Side-chain replacements in a nanobody against a bacterial sulfur carrier

The target is the molybdopterin synthase sulfur carrier subunit from bacteria, with the sequence: MATVIFFASIREDLGTNQMSVDIESGTRVSALINALATMNGPEWGAILKAENIKIAVNQELITSDIELNAQDEVAFFPPVTGG

The starting binder is a nanobody (VHH) of 124 residues: QVQLQESGGGLVQAGGSLRLSCTTSGFTDDLFVLSWFRQAPGEEREFVGAIQWKVGIAKYADSVKGRFTISRDNAKNTFYLQMNSLKTEDTAVYYCAKRDAGYRGFRSPEYDYWGQGTQVTVSS

Folding the sequences together gives this model.
């Protein structure tokens, strides 16, 4: 199973810090986000698709819509706060 | 043409387990949501749980969380509802249903396709 982790204000906005999901290898990050919105409501889509959200897969920030493996860790961060 | 067929219902003692199957056909994509509902006599259909086909994310009603599990077998075009620690209040006709991936709730009017139902009876 993959692990999805929500940090900082994202955790507060969604009301949860992590969840386990049963994905197939080859699932794109965008498909994961869309499925989360489909299952949990449109506010999840709005928050997770926000312009400045950072996404890490296995502790590496991604810059494009990559394919996941079934046991990957996917983390969502709010934008870096630099004042 | 989408078709759904439930099976696996029956009589079981409280505390027991039962697995329902929903065989599907006629899919044109994998973005849909497949759900289990149940209906006891004289009551409205009640949401039990759902799974998004493509990604496998599941959601459950509070009354069954921790006891029931939805899984899928893409090779067999089949969804399962594993029901553990059954209670007499779980007695109902169980339906599988399908809706599109749009942002809608898990209320029965939102579902486009339904199976015929399978009876689950939990005796004390």
């Amino acid at each position: 199973m993959a692990t999805v982790i929500f940090f900082a204000s994202i955790r507060e906005d969604l009301g949860t810090n992590q969840m386990s999901v049963d994905i197939e290898s080859g699932t794109r990050v965008s498909a994961l986000i869309n499925a989360l919105a489909t299952m949990n409501g449109p506010e999840w889509g709005a928050i997770l698709k926000a312009e400045n959200i950072k996404i890490a897969v296995n502790q590496e920030l991604i810059t494009s819509d990559i394919e996941l493996n079934a046991q990957d860790e996917v983390a969502f961060f709010p934008p870096v706060t630099g004042g | 043409q989408v078709q759904l067929q439930e099976s696996g219902g029956g009589l079981v003692q409280a505390g027991g387990s039962l697995r329902l199957s929903c065989t599907t056909s006629g899919f044109t994509d994998d973005l849909f949501v497949l759900s289990w509902f149940r209906q006891a006599p004289g009551e409205e259909r009640e949401f039990v749980g759902a799974i998004q086909w493509k990604v496998g994310i599941a959601k459950y009603a509070d009354s069954v969380k921790g006891r029931f599990t939805i899984s899928r077998d893409n090779a067999k075009n089949t969804f399962y509802l594993q029901m553990n620690s059954l209670k007499t209040e779980d007695t109902a006709v169980y339906y599988c249903a399908k809706r599109d991936a749009g942002y809608r709730g898990f209320r029965s009017p939102e579902y486009d396709y339904w199976g015929q139902g399978t009876q689950v009876t939990v005796s004390s």

The site comprises a target helix that includes L32, A35, T38 and M39, and a neighboring strand and loop running from V21 to E24. In the starting model, Q52, V55 and I57 of the binder's CDR2 lie against this surface, while V33 of CDR1 and F106 of CDR3 meet target M39. Residues are numbered sequentially along each chain, without an antibody numbering scheme. All structures and outcomes here are computed predictions, and no binding has been measured. Each trial alters the running best, initially the starting design, and is compared with it.

Trial 1 makes two replacements, L31D/A101S, and predicted binding is stronger. Binder position 31, in CDR1, has no consistent target contact as either leucine or aspartate. In CDR3, A101 has a backbone hydrogen bond to target T38; S101 only grazes that residue, and the neighboring G102 makes such a bond instead. Both replacements add polarity, but this trial cannot divide the credit between them. The pair is carried forward.

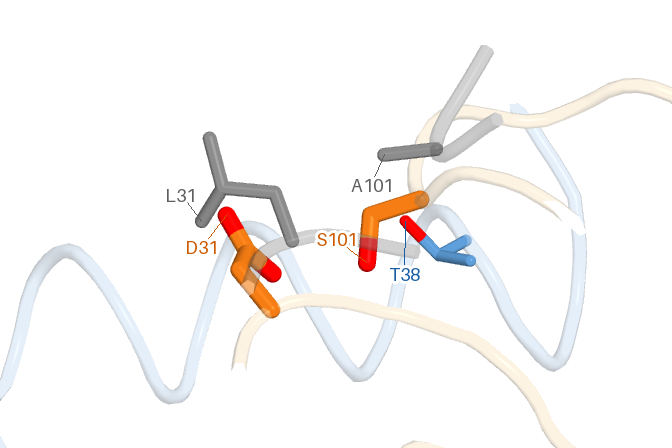
L31D/A101S near target T38, with old side chains in gray, new ones in orange and target residues in blue. In every panel, a dashed line is a polar contact in that particular model; the discussion ignores those that don't recur across predictions.

In trial 2, I57V shortens a CDR2 side chain, and predicted affinity rises. Valine covers the same hydrophobic patch as isoleucine, formed by target V21, A35, L36 and M39. Nearby, binder Q52 gains contact with target T38 and binder V55 with target T27, although the G102 hydrogen bond disappears. Removing one carbon may let CDR2 settle more comfortably against the target. V57 joins the running best.

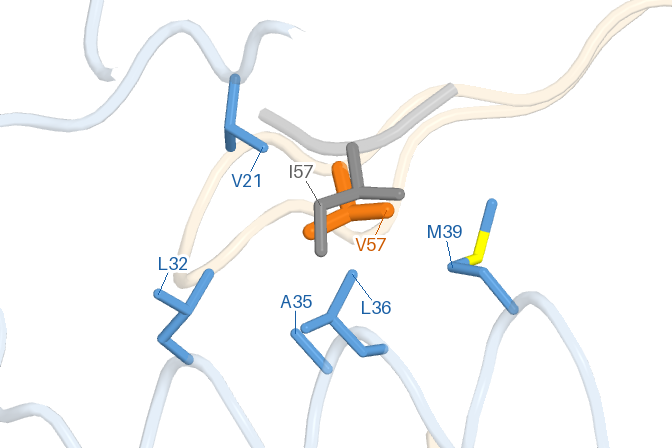
I57V beside target V21, L32, A35, L36 and M39.

Trial 3, Q52Y in CDR2, is strongly disfavored by the calculation. Tyrosine lies against target A35, T38 and M39 just as glutamine does, so the contacts alone do not explain the loss. A rigid ring may suit this face of the helix less well than a slender, flexible amide. Q52 stays.

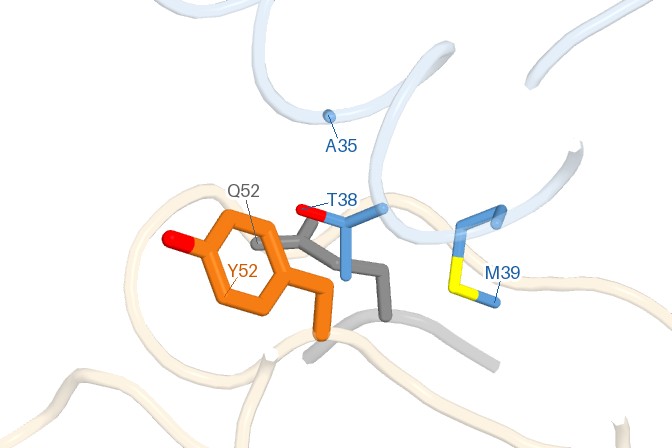
Q52Y with target A35, T38 and M39.

Trial 4 applies S101A, and predicted binding is weaker. Both side chains only brush target T38, leaving no evident structural reason for the difference. Because this reverses half of trial 1 while retaining D31, it does show that serine is preferred in the present design, and S101 is kept.

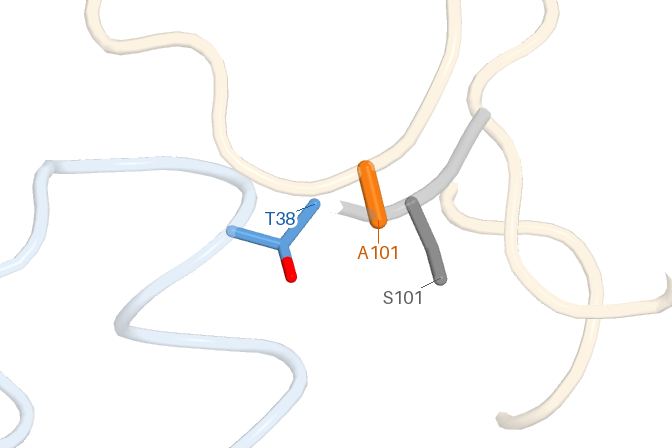
S101A next to target T38.

With V55L in trial 5, predicted affinity falls sharply. Valine at this CDR2 position nestles against target T27, A31, L32 and A35, whereas the leucine variant cannot be placed on the target with confidence. Leucine is also hydrophobic, but it is longer and branches farther from the backbone, which suggests a mismatch of shape. The running best is unchanged.

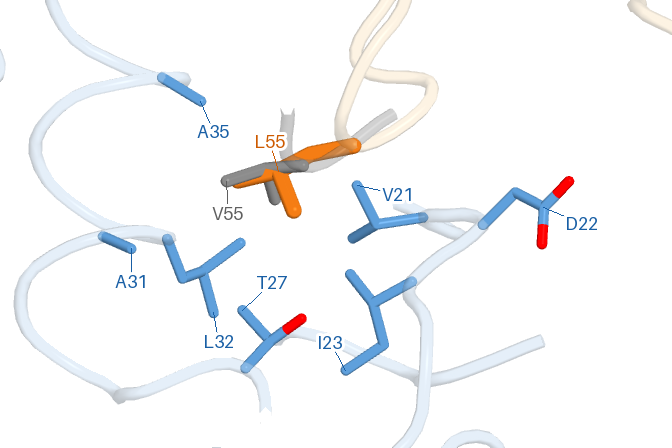
V55L with target V21, D22, I23, T27, A31, L32 and A35.

Trial 6 introduces G102Q in CDR3 and leaves predicted binding about the same. Glycine makes only glancing contact with target T38, and glutamine finds no lasting partner. The position apparently has room for a side chain, but this one adds nothing to the interface, and G102 remains.

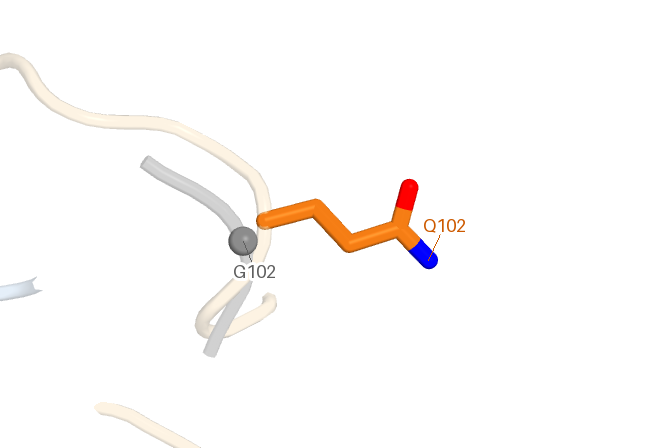
G102Q, with no target residue close enough to be drawn.

Trial 7 tests V55Y, and the variant is expected to be a stronger binder. Tyrosine keeps valine's contacts with target A31 and A35, gives up T27 and L32, and both rests against N34 and forms a hydrogen bond with it. Its flat ring and polar tip plausibly suit a helix face that combines small alanines with an amide. Size alone therefore cannot explain the result with leucine.

The pose also shifts. Binder D31 now forms a hydrogen bond with target T38, binder V57 gains target I23 and L32 while leaving L36, and framework R72 loses a hydrogen bond to the backbone of target D22. The benefit may come from this rearrangement as well as from the ring itself. The variant becomes the running best.

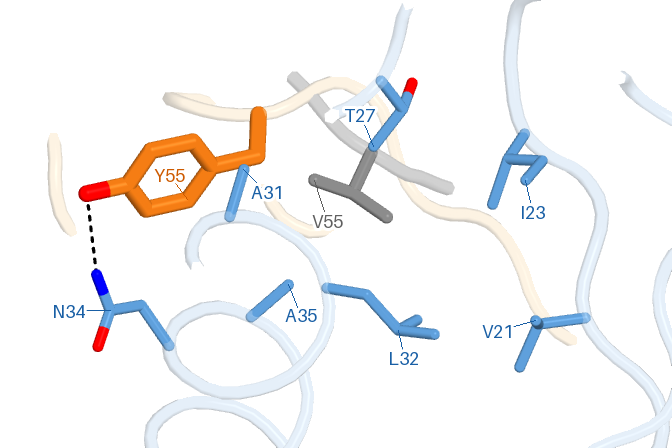
V55Y among target residues including T27, A31, L32, N34 and A35.

In trial 8, V57I restores the starting side chain, and predicted affinity falls. Isoleucine touches the same target residues as valine, V21, I23, L32 and A35, but the hydrogen bond from binder D31 to target T38 is lost. The extra carbon may disturb the seating enough to affect another loop. Valine, now preferred in both poses, is retained.

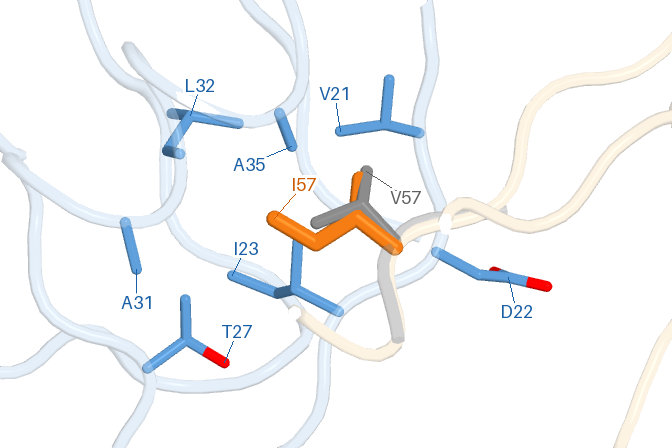
V57I among target residues including V21, I23, L32 and A35.

Trial 9 combines Q52L/G105Y, and predicted binding is much weaker. In the running best, Q52 lies across target A35, T38 and M39 and forms a hydrogen bond with T38, while G105 in CDR3 just reaches M39. The variant has no reliable pose. Leucine cannot make the amide's hydrogen bond, and tyrosine in place of glycine could crowd or stiffen CDR3, so either or both may be responsible. Neither is kept.

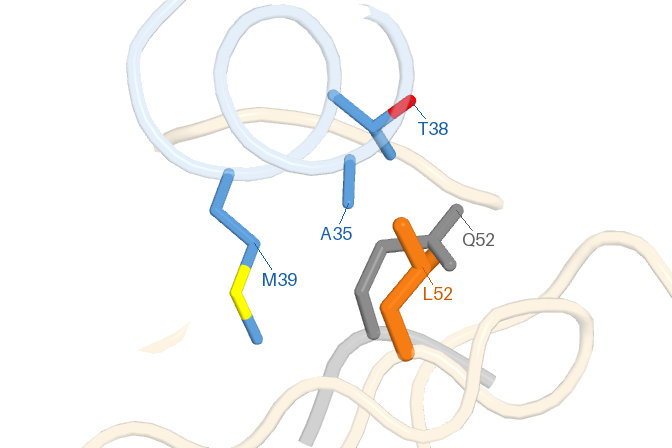
Q52L with target A35, T38 and M39.

The pair in trial 10, Q52M/Y55L, is heavily disfavored by the calculation. It removes two side chains that form hydrogen bonds with the target helix, at T38 and N34 respectively, and the model no longer settles on a convincing complex. The result agrees with the earlier penalty for leucine at binder position 55, but methionine's own effect cannot be separated. The running best stands.

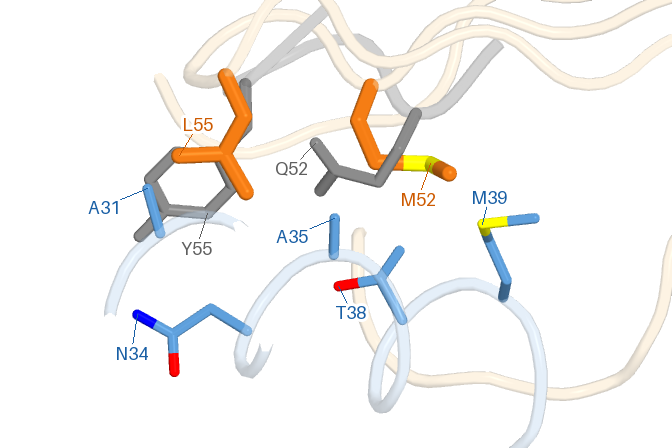
Q52M/Y55L with target A31, N34, A35, T38 and M39.

Trial 11 makes the conservative CDR3 replacement R104K, and predicted affinity is essentially unchanged. Arginine forms a salt bridge with target E43, whereas lysine only skims M39 and N40. Meanwhile binder R72 gains a salt bridge with target E24. One ion pair may offset the other, or both may contribute little, as is common near solvent. R104 stays.

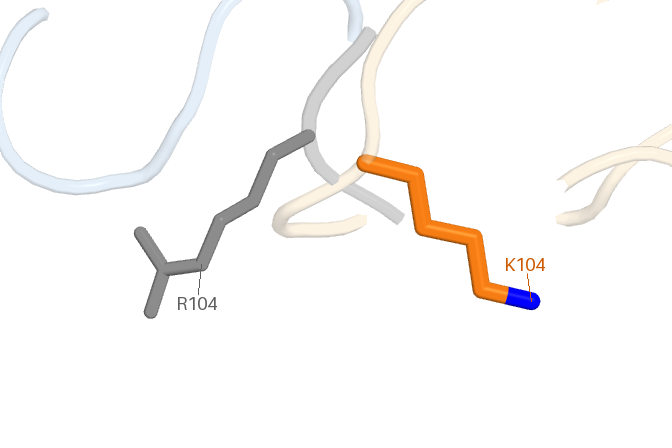
R104K, with the old binder laid onto the new pose and no target residue close enough to be drawn.

Trial 12, D31A, gives a design expected to be a far weaker binder. Aspartate accepts a hydrogen bond from target T38, while alanine has no side-chain acceptor and scarcely reaches the threonine. This single replacement shows the value of D31 in the current pose, probably through that bond, even though it had no consistent contact when introduced. D31 is retained.

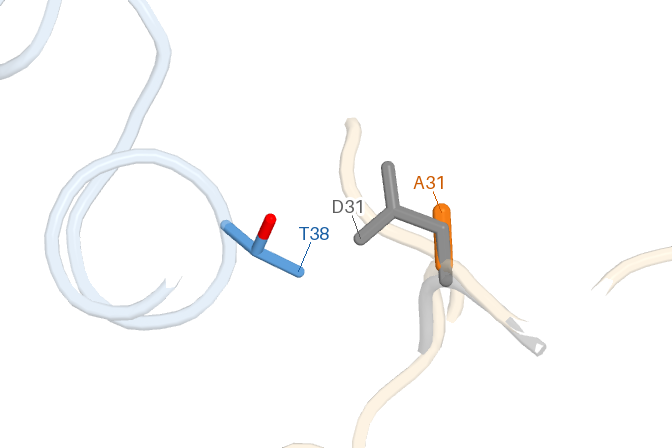
D31A beside target T38.

In trial 13, A58E makes predicted binding much weaker. A58 in CDR2 forms a backbone-to-backbone hydrogen bond with D22 on the target strand, and the variant yields no dependable pose. Glutamate has the same backbone groups, so its side chain is the likely difficulty, through added bulk or a negative charge close to D22. The replacement is discarded.

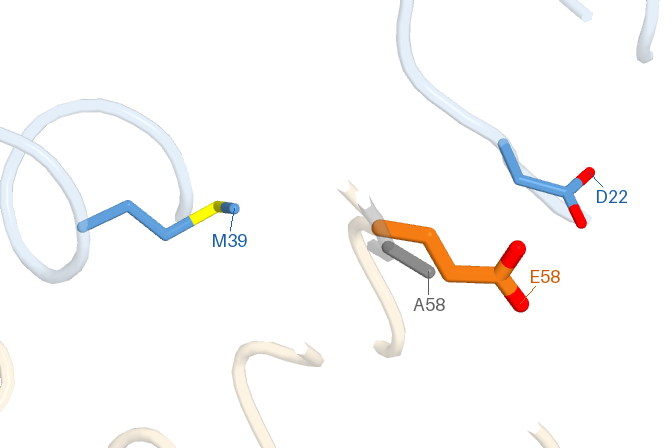
A58E laid onto the earlier design's pose, with target D22 and M39.

Trial 14 brings together F32Y/Y55G, and predicted affinity falls steeply. F32 in CDR1 has no regular target contact, whereas Y55 engages target A31, N34 and A35. The variant's position on the target is uncertain. Losing the whole tyrosine side chain and loosening CDR2 is a plausible cause, although an effect of F32Y cannot be excluded. Neither replacement is carried forward.

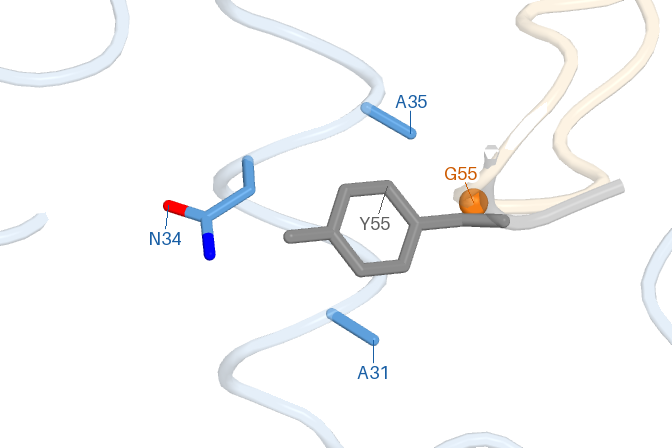
Y55G laid onto the earlier design's pose, with target A31, N34 and A35.

Trial 15 repeats S101A, and this time it is favored by the calculation. Serine and alanine now both sit against target T38. With alanine, binder D31 also presses against T38, and binder Y103 gains a backbone-to-backbone hydrogen bond with target G41. The background differs from that of trial 4 only by V55Y, so the shifted pose may have created a closer fit in which a methyl group suits better than a hydroxyl-bearing one. A101 enters the running best.

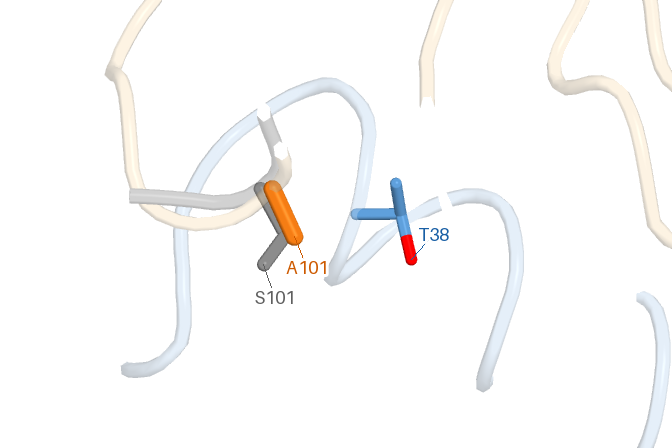
S101A with target T38.

With Y103H in trial 16, predicted binding holds about level. Y103 in CDR3 bonds to target G41 through its backbone, while histidine makes only light contact with T38, N40 and G41. Losing the bond at no clear cost cautions against crediting it with the previous gain. Y103 remains.

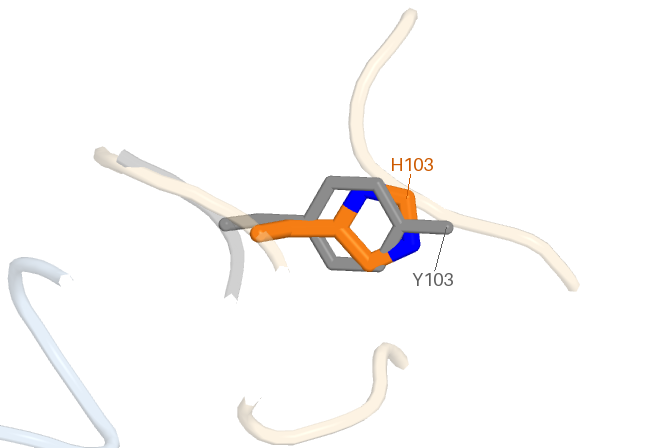
Y103H, with no target residue near enough to be drawn.

Trial 17 tests V57L, and predicted binding is far weaker. Leucine keeps valine's contacts with target V21, I23 and A35, loses L32, and reaches L36 and M39. Broader contact need not mean a better fit. Together with the isoleucine results, this suggests that the patch between strand and helix prefers a compact side chain branched close to the backbone. V57 stays.

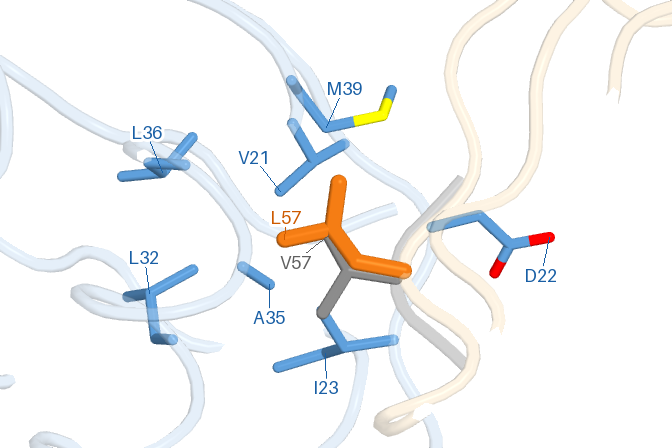
V57L with target V21, D22, I23, L32, A35, L36 and M39.

The best design overall is that of trial 15, which is expected to be a much stronger binder than the start. It differs by L31D/V55Y/I57V, position 101 having returned to alanine, and its sequence is: QVQLQESGGGLVQAGGSLRLSCTTSGFTDDDFVLSWFRQAPGEEREFVGAIQWKYGVAKYADSVKGRFTISRDNAKNTFYLQMNSLKTEDTAVYYCAKRDAGYRGFRSPEYDYWGQGTQVTVSS

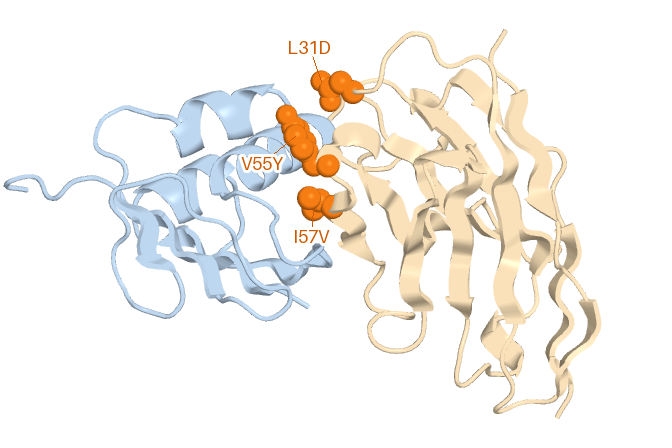
The whole final complex, with the target in pale blue, the binder in pale orange and the side chains that differ from the start as orange spheres.

Against this target, the predictions favor a CDR2 closely fitted to the helix and adjacent strand. Binder position 57 does best with a small hydrophobic valine against target V21, I23, L32 and A35. Position 55 favors tyrosine across target A31, N34 and A35, position 52 a flexible, polar glutamine over A35, T38 and M39, and position 58 a small, neutral alanine where the backbone pairs with D22. Around this core, binder D31 supplies a hydrogen-bond acceptor for target T38, with alanine preferred at 101 once Y55 is present. Binder V33, R99 and F106 surround target M39, and binder K59 and Y60 extend the interface along the strand, although no trial tests these positions.

The predictions disfavor larger aliphatic side chains at binder position 57, leucine at 55, tyrosine at 52, glutamate at 58 and alanine at 31. They are indifferent to the replacements tried at 102 to 104. Above all, they favor matching shape and well-placed polar groups over added hydrophobic bulk, with each side chain judged in the pose that the rest of the binder sets.